# Nanobody design review: UPF0235 protein CL469_00980

The target was the UPF0235 protein CL469_00980 from an Acidimicrobiaceae bacterium, possibly a single domain of it.

Target sequence: MENSCIIEARVIPRAQEQKILLQGEIIKIRITEAPVGGRGNESVCRILAKSLKIPKYLISIRSGHKSKKKRVLIEGLSEHEVKKRLSKLAD

Starting nanobody: QVQLVESGGGLVQAEGSLRLSCLVSGDISSIYDLGWYRQAPGKQREFVARISYYGDTLYADSVRGRFTISKDNSKKTLYLQMGSLQPEDTAVYYCRLLLDSIYWGQGTQVTVSS

Structure prediction before any mutation:
Amino acid sequence: MENSCIIEARVIPRAQEQKILLQGEIIKIRITEAPVGGRGNESVCRILAKSLKIPKYLISIRSGHKSKKKRVLIEGLSEHEVKKRLSKLAD
Amino acid sequence: QVQLVESGGGLVQAEGSLRLSCLVSGDISSIYDLGWYRQAPGKQREFVARISYYGDTLYADSVRGRFTISKDNSKKTLYLQMGSLQPEDTAVYYCRLLLDSIYWGQGTQVTVSS
Repeated sequence: MENSCIIEARVIPRAQEQKILLQGEIIKIRITEAPVGGRGNESVCRILAKSLKIPKYLISIRSGHKSKKKRVLIEGLSEHEVKKRLSKLAD
Repeated sequence: QVQLVESGGGLVQAEGSLRLSCLVSGDISSIYDLGWYRQAPGKQREFVARISYYGDTLYADSVRGRFTISKDNSKKTLYLQMGSLQPEDTAVYYCRLLLDSIYWGQGTQVTVSS
């Protein structure tokens, strides 16, 4: 896949708000749901899609479906572009 | 090797229904997502629907409420139930498997006449 990447995301569950943060090289995703299961995984994809301004179908979880550490495929963006867009949210 | 074979396409009148099937063959022992894409003449291939390994579904806005994606794990078959079909749904429909890489079927033609 051209201009695609896999990122590692660290999920922070049961947070007060849904938020995505890039802290150094670590992508942290705060969700209000539990850390595993369909709703938590759906929220990770939804938050990423919104933050990256791409359609949700371009985002899928490749591993870690039952883990706070997830590998996530993002179609159509390089890792550099992903981190560039996420760094704009940090401030 | 992994193979995807679509079937169930054809000619149907507007407001009609059609059910597509995609038989997945080969060894798929890891986590995978299955989906449907379509391509109308002169247009780019577009997303229709996706079902995750865990059964979570996602639909393009243009088909939400009219199409239903499902799978039968025992038969290794992906389905797309298409209702309220319109001429704008005319396209070649492709099955897509996201596994260790992306696999595509050969496509099946759906033609909706008015």

Residues are numbered sequentially along each chain, not by an antibody scheme. All structures and binding effects here are a model's predictions, not measurements.

The site ran from the target's helical K56 and Y57 along the I59–R62 strand to loop residue H65, and included L73, E75 and M1. At the start, the binder's F47, R50 and L58 gathered around target Y57, with R50 hydrogen-bonding to the backbone of Y57 and I59. Binder I31 and Y54 lay against target H65. From CDR3, R96 formed a salt bridge with target E75, while L98, L99 and I102 reached R62, L73 and M1.

Each step mutated the best design so far, called the parent, and was compared with it.

## 1. Y54W

The CDR2 mutation Y54W was predicted to help binding. The tyrosine had rested against target H65 alone, whereas tryptophan also reached I61. Its larger ring system probably covered more nonpolar surface between strand and loop. This design became the parent.

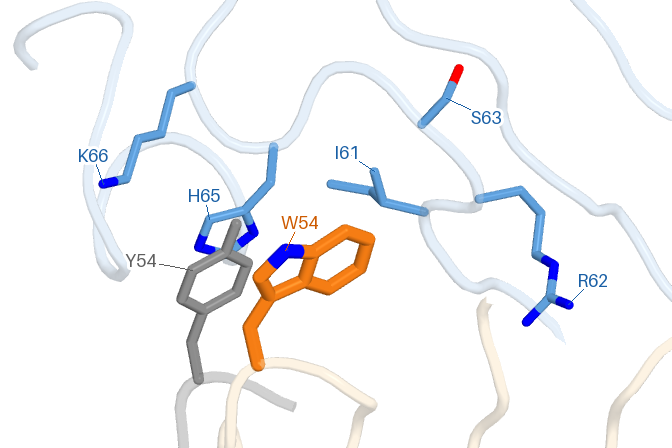
Y54W near target I61, R62 and H65, with the old side chain gray, the new one orange and target residues blue. In every panel, a dashed line is a polar contact in that particular model; some don't hold up in repeat predictions, and the text doesn't count them.

## 2. L99S and I102F

When L99S and I102F were applied to CDR3, predicted binding went up. Serine kept the hydrogen bond from position 99 to target R62, which needs only the binder's backbone. Phenylalanine retained isoleucine's contact with target M1 and extended to E75, while binder L98 lost touch with R62. The broader ring may have helped, but the two effects were not separated. Both mutations were carried forward.

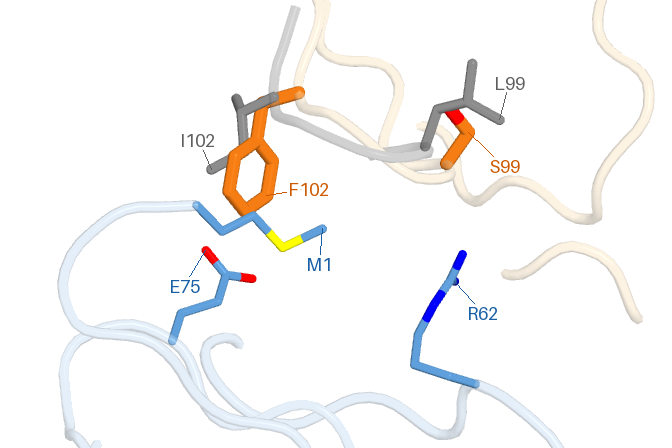
L99S and I102F with target M1, R62 and E75.

## 3. I31P and L98P

With I31P in CDR1 and L98P in CDR3, modelled engagement was severely impaired. In the parent, I31 lay against target R62 and bonded to it through the backbone, while L98 touched target L73. The variant could not be placed reliably. Proline lacks an amide hydrogen and restricts loop shape, so either mutation could have been responsible. Neither was kept.

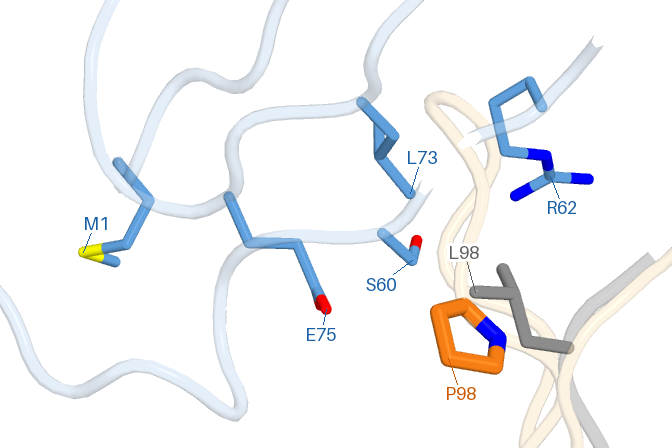
L98P with target S60, R62, L73 and E75.

## 4. I31D

The predicted outcome for I31D was a large loss. Isoleucine had offered target R62 both side-chain packing and a backbone hydrogen bond; with aspartate, no dependable binding mode emerged. A negative charge near arginine might look attractive, but this position seemed to need nonpolar bulk. The parent stayed.

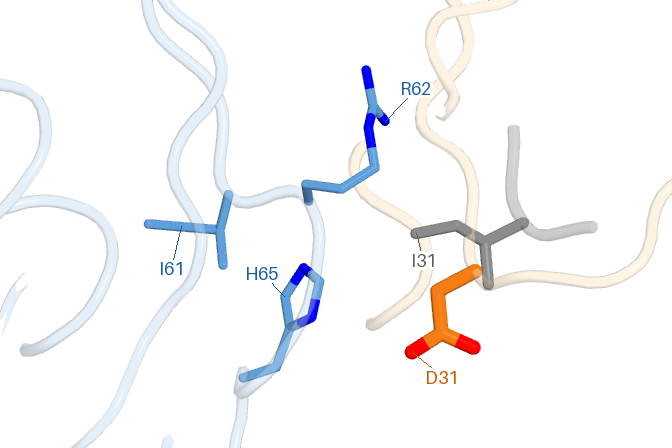
I31D beside target I61, R62 and H65.

## 5. Y59M

After Y59M, predicted affinity roughly held. Neither tyrosine nor methionine at this CDR2 position made a consistent contact with the target, which probably explained the indifference. The mutation was not adopted at this step.

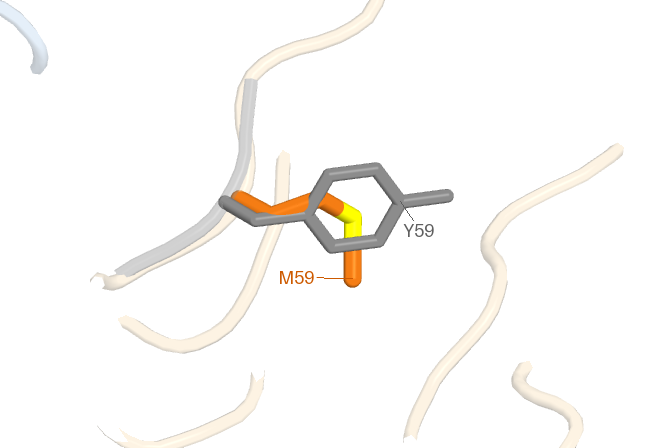
Y59M, with no target residue close enough to be drawn.

## 6. L58F

Relative to the parent, L58F made the modelled interaction much weaker. The CDR2 leucine had nestled against target K56 and Y57, and the variant settled into no convincing orientation. A rigid ring may have been too large or the wrong shape for that spot. Leucine was retained.

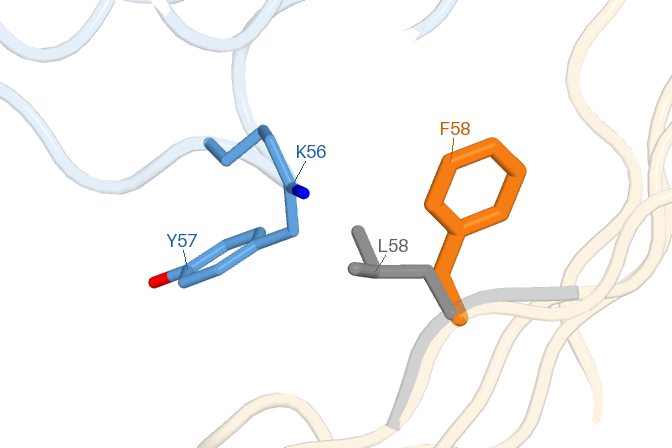
L58F laid onto the parent's pose, beside target K56 and Y57.

## 7. D56S

D56S, also in CDR2, was predicted to hurt binding badly. The aspartate had only grazed target G38 and H65, yet the serine variant could not be docked with confidence. Such light contacts did not explain the loss; aspartate may have supported the loop's shape or complemented the site's positive charge. It stayed in place.

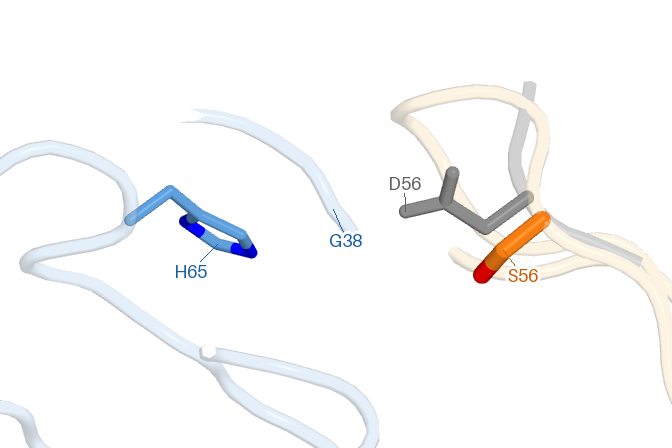
D56S near target G38 and H65.

## 8. W54Y and F102I

When W54Y and F102I restored two starting residues, computed binding fell sharply. Position 54 touched target H65 in both models, while position 102 kept target M1 but lost E75. That modest change hardly accounted for the size of the drop. Still, the result suggested that the larger side chains mattered as a pair and that S99 could not sustain the gains alone. Both reversions were discarded.

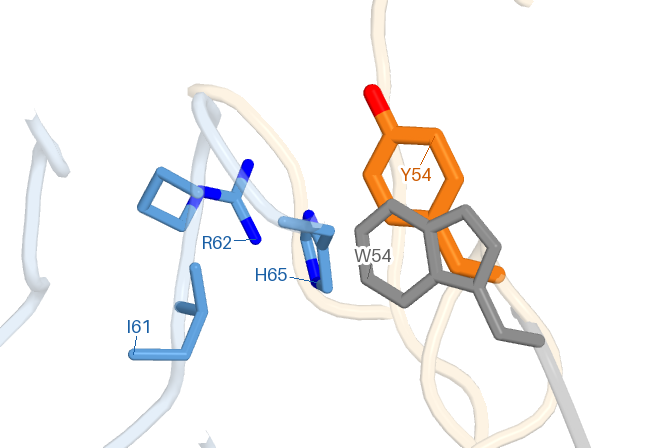
W54Y with target I61, R62 and H65.

## 9. R50L

Once the binder took on R50L, its predicted engagement was greatly impaired. This CDR2 arginine had hydrogen-bonded to the backbone of target Y57 and I59, and no trustworthy complex was found without it. Leucine is shorter and has no side-chain donors, so it presumably removed an anchor. Arginine was kept.

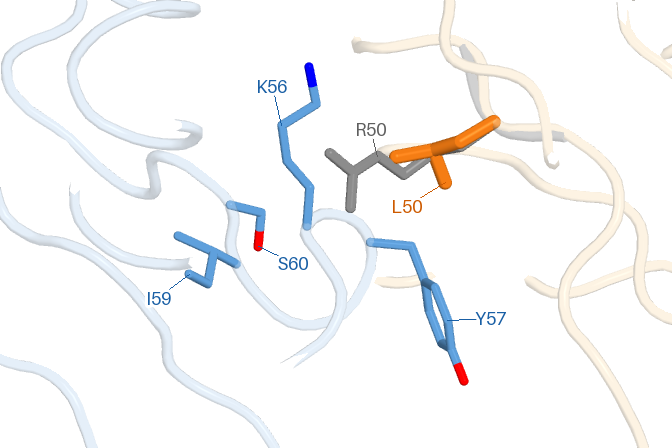
R50L laid onto the parent's pose, near target K56, Y57, I59 and S60.

## 10. I31T and D56S

For I31T with D56S, the computed result was a loss. The binder shifted: T31 hydrogen-bonded to target H65 in place of isoleucine's contacts with R62, and S56 bonded to target E42. Binder Y53 gained target H65 and W54 gained G38 and N41, but F102 lost E75.

The pair fared less badly than D56S alone, perhaps because the small hydroxyl groups permitted another arrangement. Its new contacts apparently did not make up for the old ones, and the parent stood.

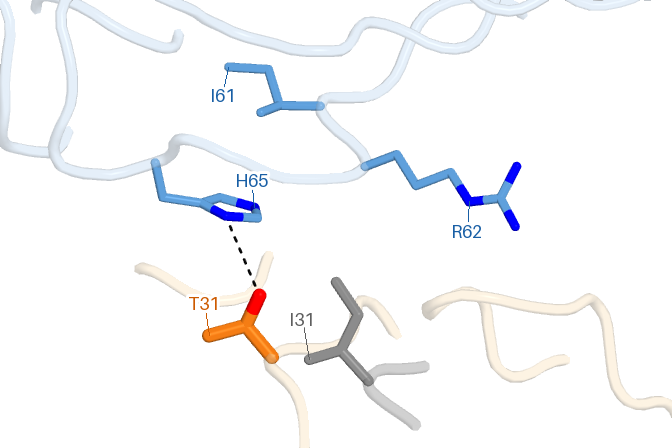
I31T beside target I61, R62 and H65.

## 11. Y59M and L98V

As a result of Y59M and L98V, predicted affinity increased. Position 59 remained clear of the target. In CDR3, leucine had pressed against target L73, whereas valine only brushed L73 and R62. Meanwhile, binder D100 gained a salt bridge with target R62.

Y59M alone had been neutral on the same parent, so L98V was the likelier cause. The shorter side chain may have let the loop bring D100 up to the arginine. Both mutations entered the new parent.

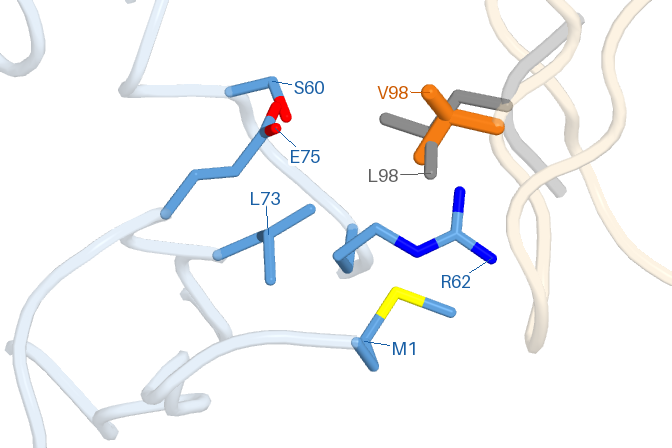
L98V with target S60, R62, L73 and E75.

## 12. W54L

Compared with this parent, W54L made the predicted interaction weaker. Tryptophan had spanned target I61 and H65, but leucine reached only H65. Elsewhere, binder I31 lost its packing against target R62, and framework Y37 lost target Y57. As with tyrosine, a smaller side chain seemed to cover this patch less well. Tryptophan remained.

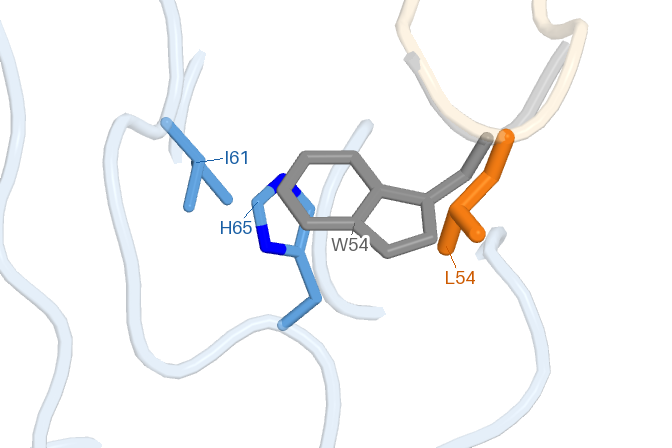
W54L beside target I61 and H65.

## 13. L58F

On the updated parent, L58F was predicted to hurt binding severely. This time the complex could be modelled: phenylalanine kept leucine's contact with target K56 but lost Y57. That supported the idea that the ring fitted poorly here, despite being hydrophobic. The mutation was set aside.

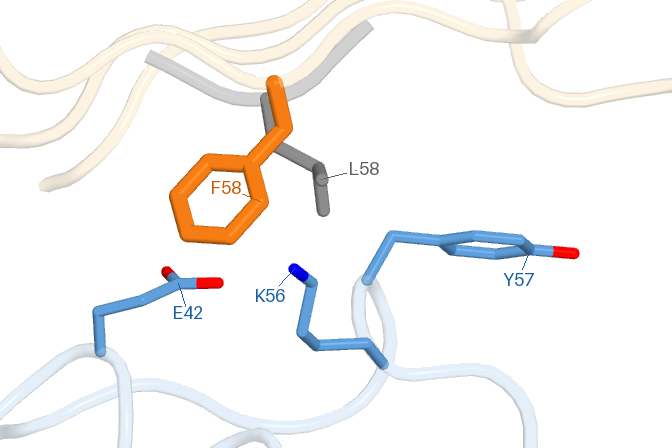
L58F with target E42, K56 and Y57.

## 14. W54L and L58F

When W54L and L58F were applied together, expected binding went far down. L54 kept only target H65, and F58 left K56 and Y57 for S60 as the binder moved. Binder Y37 traded target Y57 for a hydrogen bond to E75, and F47 gained E75 and the target's own L58.

However, binder R50 lost its bond to the target I59 backbone, and I31 no longer lay against R62. Each mutation had been unfavorable alone, and the rearrangement did not rescue them. Neither was retained.

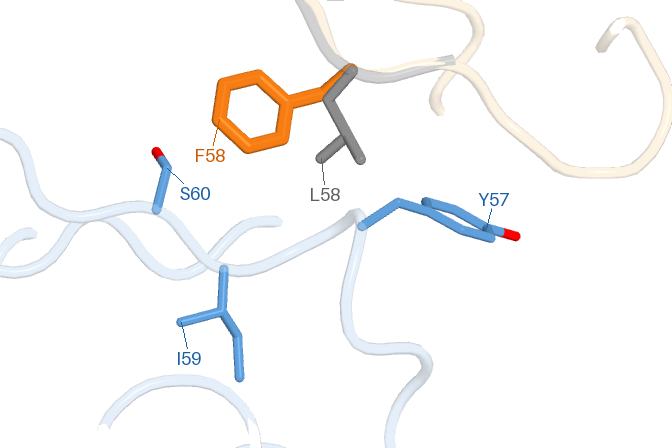
L58F near target Y57, I59 and S60, with the parent laid onto the new pose.

## 15. I31D and L58F

With I31D and L58F, the binder's modelled engagement was heavily impaired. I31 had held target R62, and binder L58 had held K56 and Y57; the double variant had no reliable placement. Disturbing two separate parts of the interface plausibly left too little to orient it. The parent was unchanged.

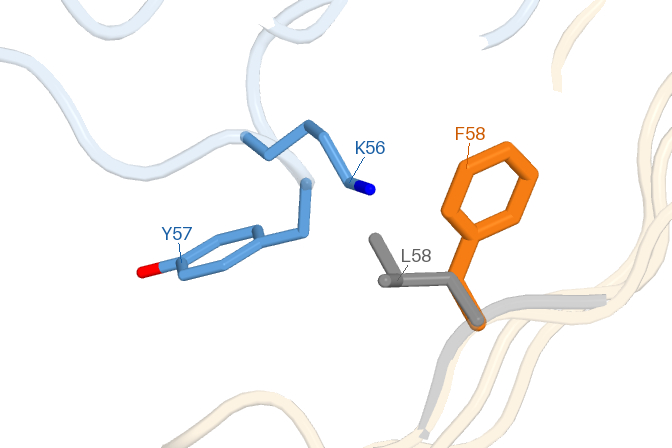
L58F laid onto the parent's pose, next to target K56 and Y57.

## 16. L58F and S101E

The predicted outcome for L58F with S101E was a loss. CDR3 position 101 had no persistent target contact as either residue. The binder shifted, and F58 lay against target Y57 and S60 instead of K56 and Y57. Binder Y37 and F47 rearranged as in step 14, while the R50 bond to target I59 and the D100 salt bridge to target R62 disappeared.

The drop was smaller than for L58F alone. Glutamate may have helped through longer-range attraction to this basic target, but the contacts did not explain it. The pair was not kept.

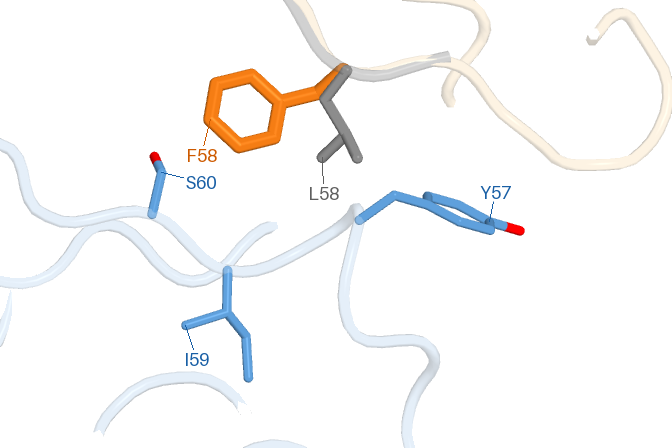
L58F near target Y57, I59 and S60, with the parent laid onto the new pose.

## The final design and the target's preferences

The best design came from step 11 and carried Y54W, Y59M, L98V, L99S and I102F. It was predicted to bind far better than the start, with moderate confidence in the modelled interface.

Final nanobody: QVQLVESGGGLVQAEGSLRLSCLVSGDISSIYDLGWYRQAPGKQREFVARISYWGDTLMADSVRGRFTISKDNSKKTLYLQMGSLQPEDTAVYYCRLVSDSFYWGQGTQVTVSS

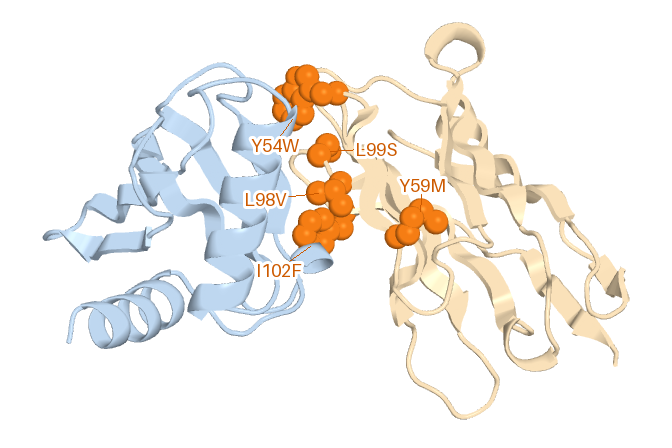
The final complex, with the target pale blue, the binder pale orange and side chains that differ from the start as orange spheres.

Around target Y57, the predictions favored arginine at binder position 50 to bond with the target backbone, and leucine at 58 to fit against K56 and Y57. Framework Y37 and F47 completed this patch, though neither was varied. Along target I61, R62 and H65, they favored tryptophan at 54 and nonpolar isoleucine at 31, with aspartate retained at 56.

In CDR3, the preferred design made two salt bridges, R96 to target E75 and D100 to target R62; neither was tested by mutation. It had a compact valine at 98 and a backbone bond from S99 to target R62, while F102 covered target M1, L73 and E75. The benefits of S99 and F102 were only seen together, and position 59 appeared tolerant.

The predictions argued against phenylalanine at 58, smaller side chains at 54, leucine at 50, serine at 56, aspartate at 31 and paired prolines at 31 and 98. Every variant that shifted the binder also weakened predicted binding, so the models favored adding contacts while preserving the hold on target Y57 and R62.